Interviewer: We are looking at the surface that a nanobody covers on a DUF4286 domain-containing protein from Flammeovirga.

The target sequence is: MIIYNISFHVDDEVLSTWKEWMKTYFIPEVTNTKCFKSHKLMKLLSEKAEATGSNFALMLDVESLSNADRFMRQHEQSLHIQLKQKFGEKVSQFRSVLREETI

The starting nanobody is: QVQLQESGGGLVQAGGSLRLSCAASGYTFSIDVTGWYRQAPGKEREFVAAIGSDGITYYADSVKGRFTISRDNAKNTVYLQMNSLKPEDTAVYYCAAESLSRPYTKYWGQGTQVTVSS

Modelled complex:
């Protein structure tokens, strides 16, 4: 199993707007790429209040590394720049590509 | 340590042109997006243009058709060609480089002043 994870940090002042944008634009655009089988948006539960804002993971189930690479090469940078156009530095993101380890 | 150095700013008359350069050095990991941002007095920093490692370019609506972003990989330099300049383009222009494969990794230059007189 391969997971394409997109991590977000979202400032409090844009949180409600970002959630709506994720629901109505970003996640639909990601699923319309047909690179992924399913998605799940997860909130990071923090034990400390040292950081401002909220952290989320959009976990995308991908069938193959080829589909992950296609998304990374053809779609990720465009979606990232659109996020910057809308939210500036109030929302940050990065990705991790993970393979299930059998132990 | 990544360092970004902007150059090419200055004073220009409306309708004129400038070319900004952003030279990068000191990185040990891939950069996914390099872009230009600007900040006018009393305003928030705003997106101007970006170029991805894939070579695809993006522009704010306010500069589309007038500004062109490009990259010279041999010199590790990104350029912003600014044509048909207007007084509202007056700002400090910042280069930014970002890696999307590392936790929240973004680097900024010190900025270069662009002043467009009427």
């Amino acid at each position: 199993m391969i997971i394409y994870n997109i991590s977000f940090h979202v400032d409090d002042e844009v949180l409600s707007t970002w959630k709506e944008w994720m629901k109505t634009y970003f996640i639909p655009e990601v699923t319309n790429t047909k690179c992924f089988k399913s998605h799940k948006l997860m909130k990071l539960l923090s034990e400390k209040a040292e950081a401002t804002g909220s952290n989320f993971a959009l976990m995308l189930d991908v069938e193959s590394l080829s589909n992950a690479d296609r998304f990374m090469r053809q779609h990720e940078q465009s979606l990232h720049i659109q996020l910057k156009q809308k939210f500036g530095e109030k929302v940050s993101q990065f990705r991790s590509v993970l393979r299930e380890e059998t132990i | 340590q990544v360092q970004l150095q902007e150059s090419g700013g200055g004073l220009v008359q409306a309708g004129g042109s400038l070319r900004l350069s952003c030279a990068a050095s000191g990185y040990t990991f891939s950069i996914d997006v390099t872009g230009w941002y600007r900040q006018a007095p009393g305003k928030e920093r705003e997106f101007v243009a970006a170029i991805g490692s894939d070579g695809i370019t993006y522009y704010a609506d306010s500069v589309k058709g007038r500004f062109t972003i490009s990259r010279d990989n041999a010199k590790n330099t990104v350029y912003l060609q600014m044509n048909s300049l207007k007084p509202e383009d007056t700002a400090v222009y910042y280069c930014a480089a970002e890696s999307l494969s590392r936790p929240y990794t973004k680097y900024w230059g010190q900025g270069t002043q662009v002043t467009v007189s009427s």

What is that surface like?

Designer: It combines a helical stretch of the target, including Gln77, His80 and Ile81, with strands bearing Phe94 and Arg95 and a loop carrying Glu89. The nanobody's CDR1 and CDR2 lie mainly against the helical part, while CDR3 reaches the strands. Numbering is sequential along each chain, rather than by an antibody scheme. All structures and binding effects here are computed, not measured, and may be mistaken.

Interviewer: What happens with G52Y/S101H?

Designer: The binder's Gly52 in CDR2 only grazes target Gln77, and its Ser101 in CDR3 grazes target Arg95. The design scores below the starting sequence. It has no reliable pose, so a lack of room for the larger rings is only a guess.

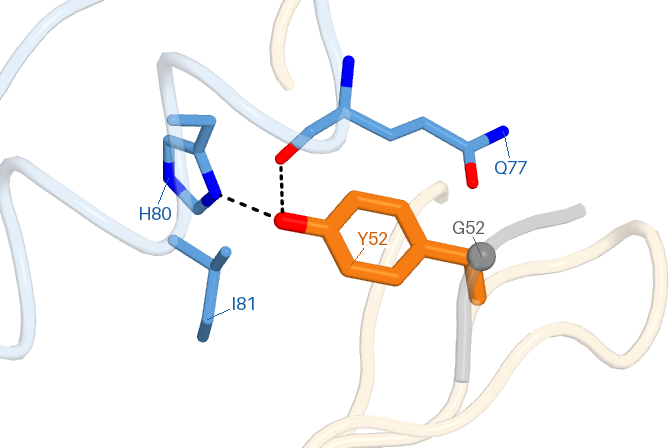
G52Y is shown near target Gln77, His80 and Ile81, with the old residue in gray, the new side chain in orange and target residues in blue. Here and below, any dashes link polar atoms that lie close in one sampled model; the text follows the consensus of the predictions, so the two can differ.

Interviewer: And A50T?

Designer: The binder's Ala50 in CDR2 rests against target Ile81. With threonine, the modelled interaction gets weaker, and the binder's placement is uncertain. A branched, polar side chain may fit poorly where a methyl group meets isoleucine.

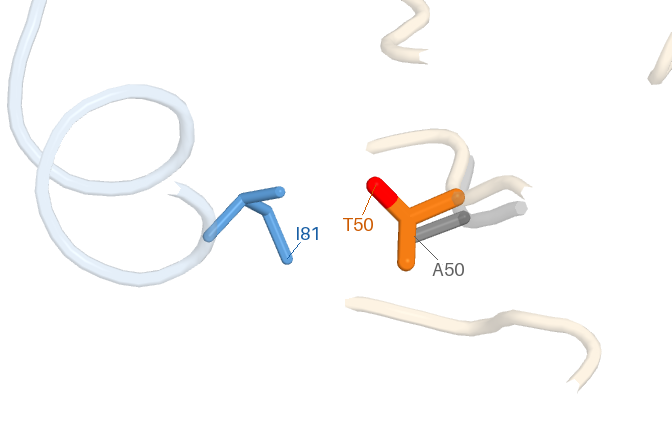
A50T is shown with target Ile81.

Interviewer: What about D54N/Y58N, both in CDR2?

Designer: The binder's Asp54 brushes target Arg73 and Gln77, and its Tyr58 lies against target Ser78 and Ile81. This design outperforms the start in silico and becomes the parent sequence, the one later edits build on. Asn54 packs against target Gln77 and forms a backbone hydrogen bond with it, while Asn58 still touches target Ile81 and hydrogen-bonds to Gln85. Neutral amides plausibly suit this glutamine-rich surface, though neither edit can take the credit alone.

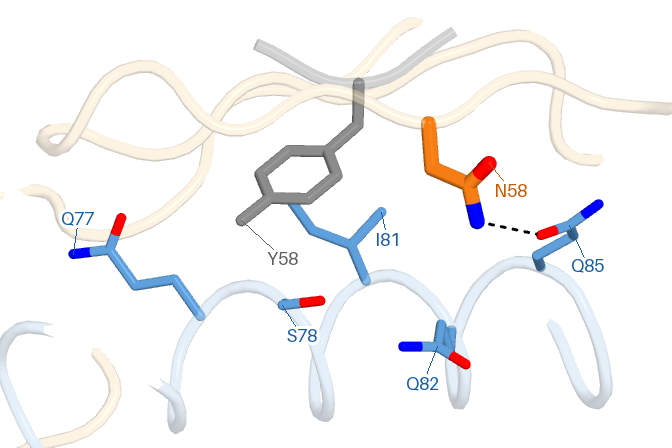
Y58N is shown with target Gln77, Ser78, Ile81, Gln82 and Gln85.

Interviewer: How does I51P/E98L fare?

Designer: The binder's Ile51 in CDR2 hardly reaches target Ile81, whereas its Glu98 in CDR3 hydrogen-bonds to target His80 and forms a salt bridge with Lys84. The design scores far below the parent sequence, with no dependable pose. Leucine can make neither polar contact, and proline may distort the backbone, so either could be responsible.

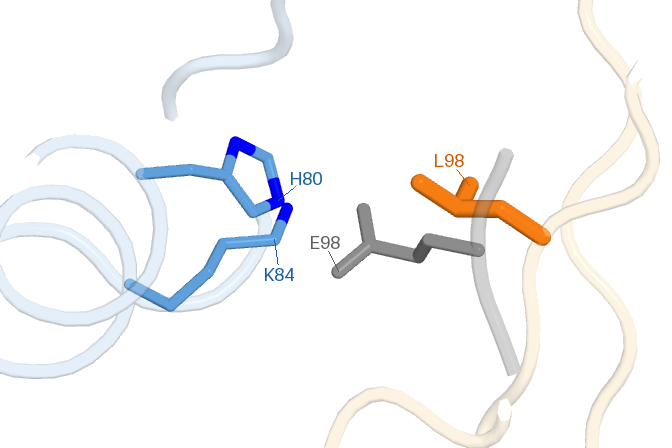
E98L is shown with target His80 and Lys84, with the variant laid onto the earlier design's pose.

Interviewer: What does D32F do in CDR1?

Designer: In the parent sequence, the binder's Asp32 only skims target Gln77 and Arg95. The variant underperforms in silico. Phe32 finds no lasting contact, and binder Asn54 loses its backbone hydrogen bond to target Gln77. This polar patch seems to offer an aromatic ring little.

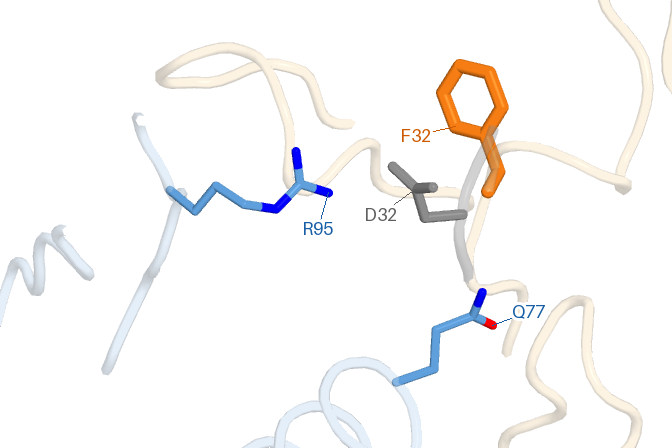
D32F is shown with target Gln77 and Arg95.

Interviewer: And P103L/Y104V in CDR3?

Designer: The binder's Pro103 sits against target Phe94, and its Tyr104 spreads over target Phe8, His9, Ser92, Gln93 and Phe94. Here the modelled interaction gets weaker. Leu103 still meets target Phe94, but Val104 has no stable partner. The cause could be the lost ring, a loop less constrained without proline, or both.

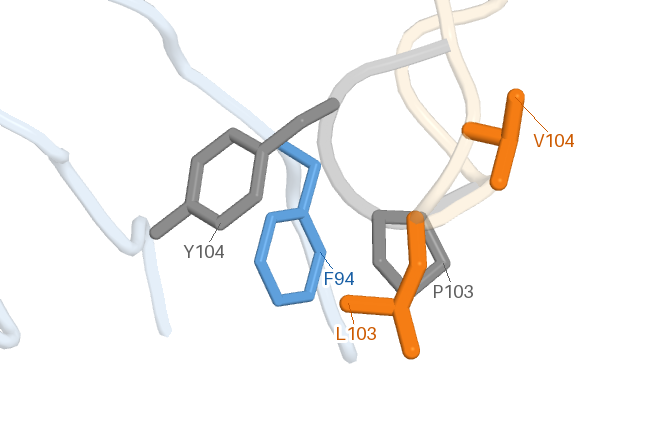
P103L/Y104V is shown with target Phe94, with the old binder laid onto the new pose.

Interviewer: What if the pair is R102D/P103L?

Designer: The binder's Arg102 makes only glancing contact with target Phe94, the residue its Pro103 rests on. This design falls far below the parent sequence in the scoring. Asp102 makes a backbone-to-backbone hydrogen bond with target Arg95 and touches Ser96, but Leu103 has no steady contact, and binder Tyr104 leaves target His9, Ser92 and Gln93. The loop appears to shift, perhaps because proline helps set its shape, although the charge reversal may also matter.

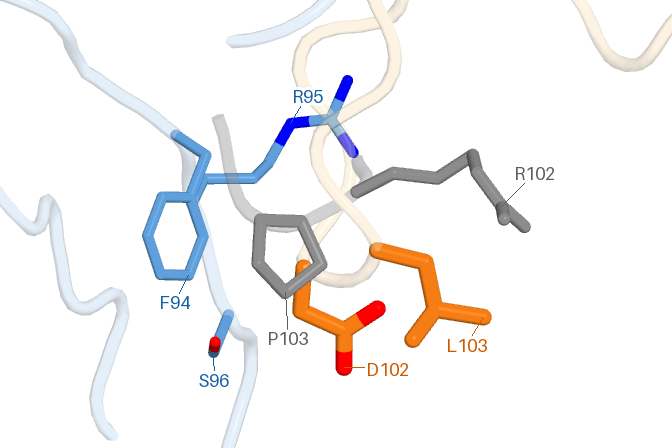
R102D/P103L is shown with target Phe94, Arg95 and Ser96.

Interviewer: Back in CDR2, what about S53L/N54S?

Designer: Both binder residues make backbone hydrogen bonds with target Gln77; Ser53 adds a side-chain bond, and Asn54 adds packing. In silico, the pair underperforms the parent sequence. The backbone bonds survive and Ser54 gains a hydrogen bond to target Gln77, but Leu53 loses the side-chain bond and the packing at 54 disappears. Moving the hydroxyl along by one residue seems a poor exchange.

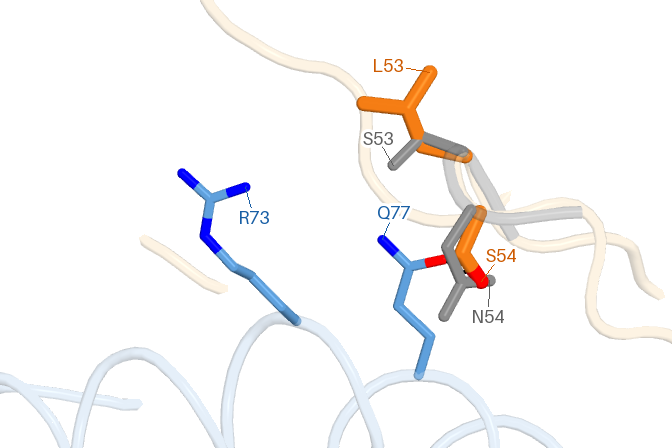
S53L/N54S is shown with target Arg73 and Gln77.

Interviewer: How about N58S/L100Q?

Designer: The binder's Asn58 touches target Ile81 and hydrogen-bonds to Gln85. Its Leu100, in CDR3, lies against target Glu76 and His80 and pairs backbone to backbone with Arg95. The design scores below the parent sequence. Both replacements keep those contacts, and Gln100 even adds a hydrogen bond to target His80, so the contacts give no clear explanation. Burying a polar amide in place of leucine might carry a cost.

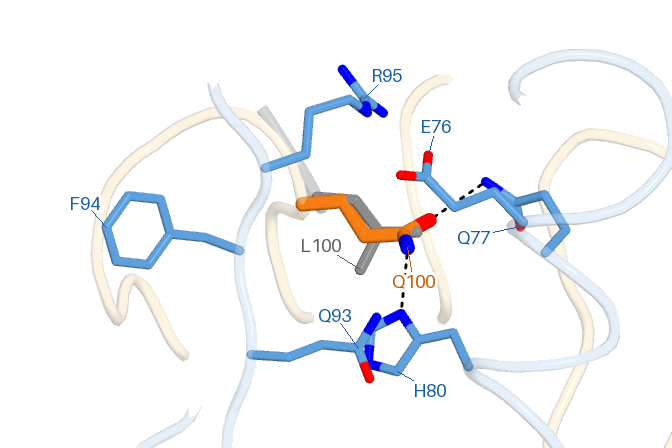
L100Q is shown with target Glu76, Gln77, His80, Gln93, Phe94 and Arg95.

Interviewer: What happens with V33Y?

Designer: The binder's Val33 in CDR1 nestles against target Gln77, His80 and Ile81. Tyrosine makes the modelled interaction weaker. Of those partners it keeps only His80, and binder Phe47 loses touch with target Lys84. The ring is probably too large to sit closely against the helix.

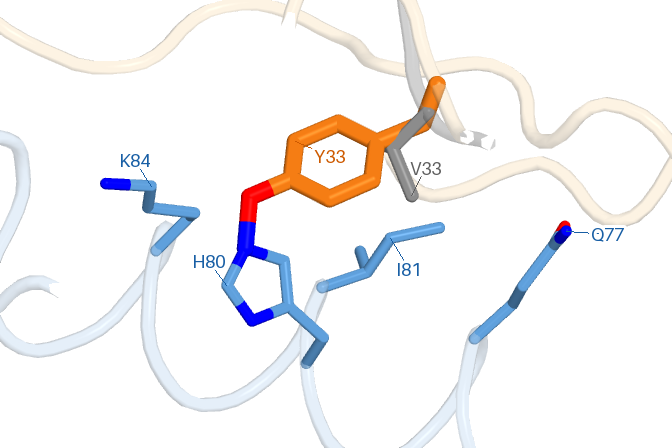
V33Y is shown with target Gln77, His80, Ile81 and Lys84.

Interviewer: And K106V?

Designer: The binder's Lys106 in CDR3 forms a salt bridge with target Glu89. The design scores far above the parent sequence and takes its place. Val106 itself has no steady target contact. Elsewhere, binder Tyr37 now meets target Glu89, binder Ile56 reaches target Ile81, and binder Asp32 gains a backbone hydrogen bond with target Gln77, while hydrogen bonds to target Gln85 are lost. The benefit looks indirect: removing a long, charged side chain may let the binder settle differently.

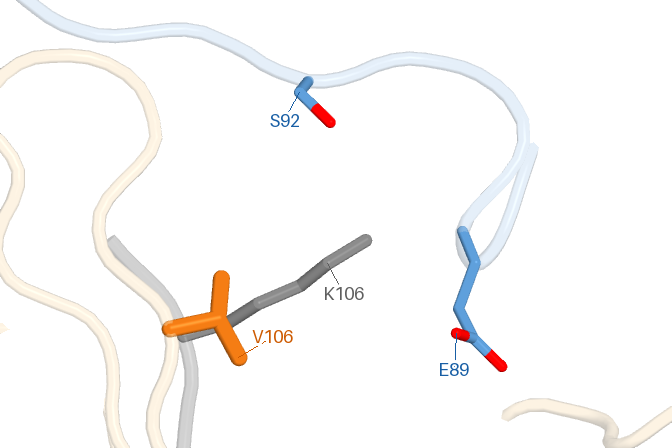
K106V is shown with target Glu89 and Ser92.

Interviewer: What does L100V do to that new parent sequence?

Designer: The binder's Leu100 still lies against target Glu76 and His80, with its backbone bonded to Arg95. With valine, the modelled interaction gets much weaker. Val100 keeps the backbone bond and touches target His80 and Gln93, but loses Glu76. Hydrophobicity alone seems insufficient, and leucine's reach and shape probably matter.

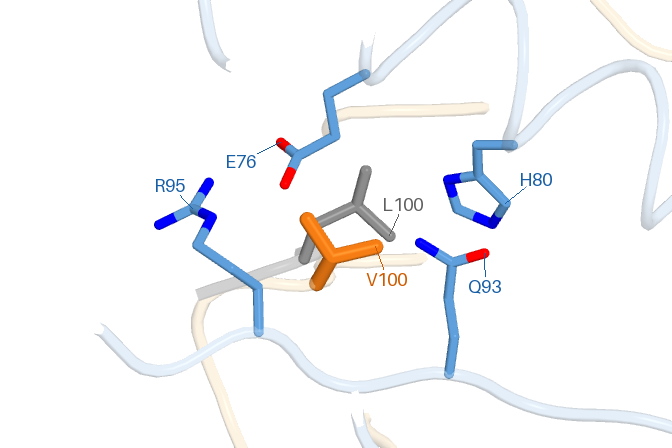
L100V is shown with target Glu76, His80, Gln93 and Arg95.

Interviewer: And L100S?

Designer: It replaces the same leucine against target Glu76 and His80, and it underperforms by a wide margin in silico. Ser100 retains the backbone bond to target Arg95 and hydrogen-bonds to His80, but the packing is gone. Together with valine and glutamine, this suggests that the site prefers a side chain both long enough and nonpolar.

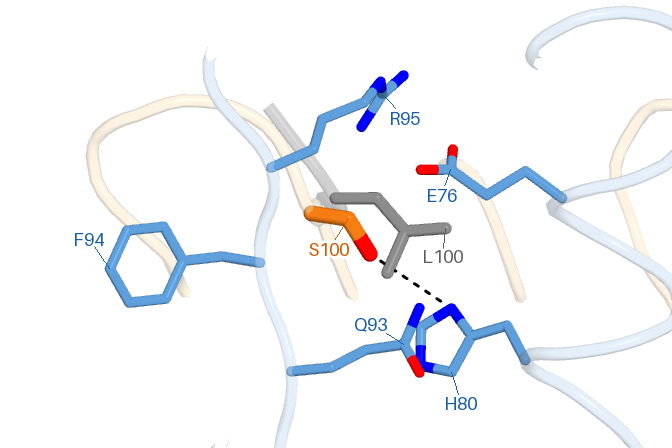
L100S is shown with target Glu76, His80, Gln93, Phe94 and Arg95.

Interviewer: What about S101E/Y104M?

Designer: The binder's Ser101 is at the fringe of target Arg95, and its Tyr104 covers the target's strands around Phe8 and Phe94. The result scores below the parent sequence. Glu101 gains a salt bridge with target Arg95, while Met104 touches only target Ser92 and Phe94. Some CDR1 and CDR2 contacts with the helix also go. The salt bridge apparently fails to offset the other changes, but neither edit can be singled out.

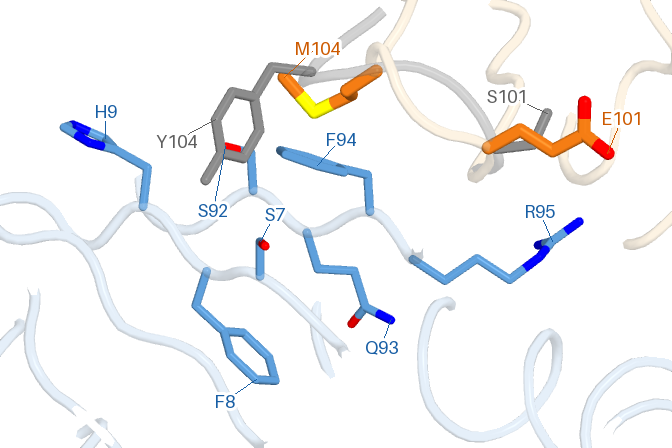
S101E/Y104M is shown with target Ser7, Phe8, His9, Ser92, Gln93, Phe94 and Arg95.

Interviewer: What if Y104G is made alone?

Designer: That removes the binder's ring from target Phe8, His9, Ser92, Gln93 and Phe94. The modelled interaction is essentially unchanged, and the parent sequence stays. Gly104 only brushes target Phe94, so the contacts do not explain this result. The tyrosine seems to contribute less than its footprint suggests, which cautions against blaming its loss for the earlier paired results.

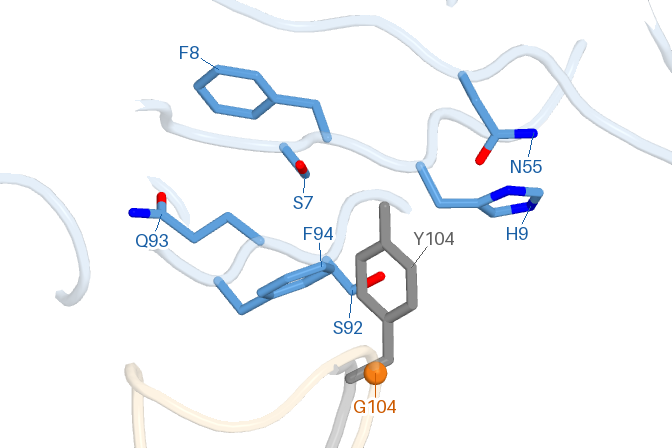
Y104G is shown with target Ser7, Phe8, His9, Asn55, Ser92, Gln93 and Phe94.

Interviewer: How does I56V/S99D fare?

Designer: The binder's Ile56 in CDR2 lies along target Gln77, Ser78 and Ile81, and its Ser99 in CDR3 has no lasting target contact. The modelled interaction gets stronger, and both edits enter the parent sequence. Val56 keeps the same partners, and Asp99 gains none. Binder Asp32 trades its backbone bond with target Gln77 for a salt bridge with Arg95, though it also nears the like-charged Glu76. A small repositioning may help, but which edit drives it is unclear.

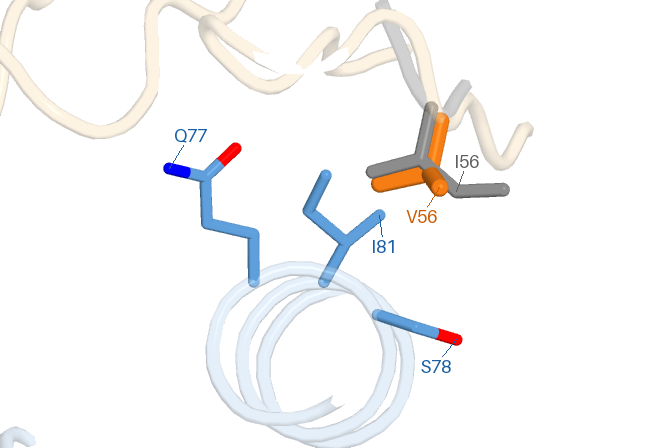
I56V is shown with target Gln77, Ser78 and Ile81.

Interviewer: And D32N/I51N?

Designer: The binder's Asp32 has that salt bridge with target Arg95, close to Glu76, while its Ile51 makes no steady contact. The design underperforms the parent sequence in silico. Asn32 only grazes target Gln77, and Asn51 scarcely meets target Ile81. Losing the salt bridge may outweigh any relief from repulsion, or a polar residue at 51 may unsettle the nanobody's own packing.

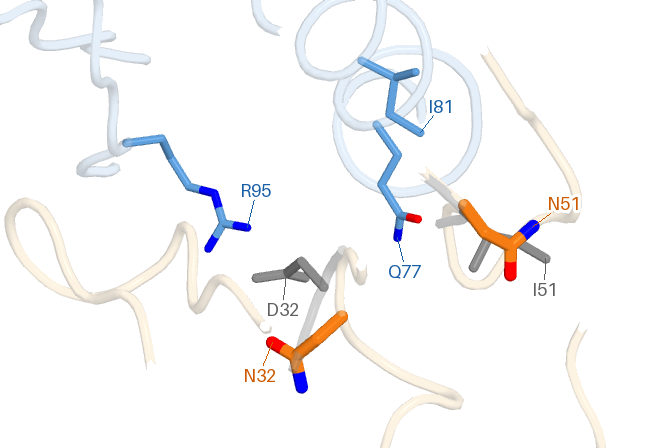
D32N/I51N is shown with target Gln77, Ile81 and Arg95.

Interviewer: Which design comes out best overall?

Designer: The one carrying D54N/I56V/Y58N/S99D/K106V. It scores far above the start, and its interface is predicted with confidence.

Its sequence is: QVQLQESGGGLVQAGGSLRLSCAASGYTFSIDVTGWYRQAPGKEREFVAAIGSNGVTNYADSVKGRFTISRDNAKNTVYLQMNSLKPEDTAVYYCAAEDLSRPYTVYWGQGTQVTVSS

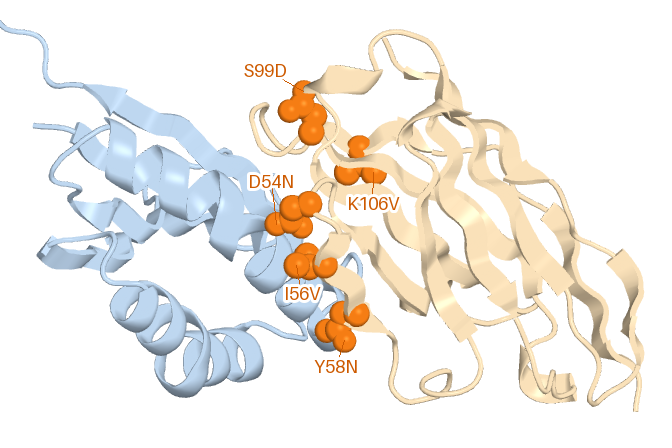
The whole final complex is shown with the target in pale blue, the binder in pale orange and side chains that differ from the start as orange spheres.

Interviewer: So what does this target want from a binder?

Designer: The predictions favor compact nonpolar side chains around target Ile81, supplied by binder Val33, Ala50 and Val56. They favor small polar ones near target Gln77 and Gln85, supplied by binder Ser53, Asn54 and Asn58. The clearest preference is for leucine at binder position 100, against target Glu76 and His80, with its backbone paired to Arg95.

Acidic residues at binder positions 32 and 98, facing target Arg95 and Lys84 respectively, look worth keeping, as does binder Pro103 against target Phe94, though much of that evidence comes from paired edits. At binder position 106, the predictions favor valine over lysine, with the framework's Tyr37, Arg45 and Trp108 meeting target Glu89. The binder's Tyr104 appears dispensable despite its broad contact.

The things to avoid are aromatic bulk at binder positions 32 and 33, threonine at 50, and a shorter or polar residue at 100. An extra salt bridge or hydrogen bond is no guarantee of stronger predicted binding.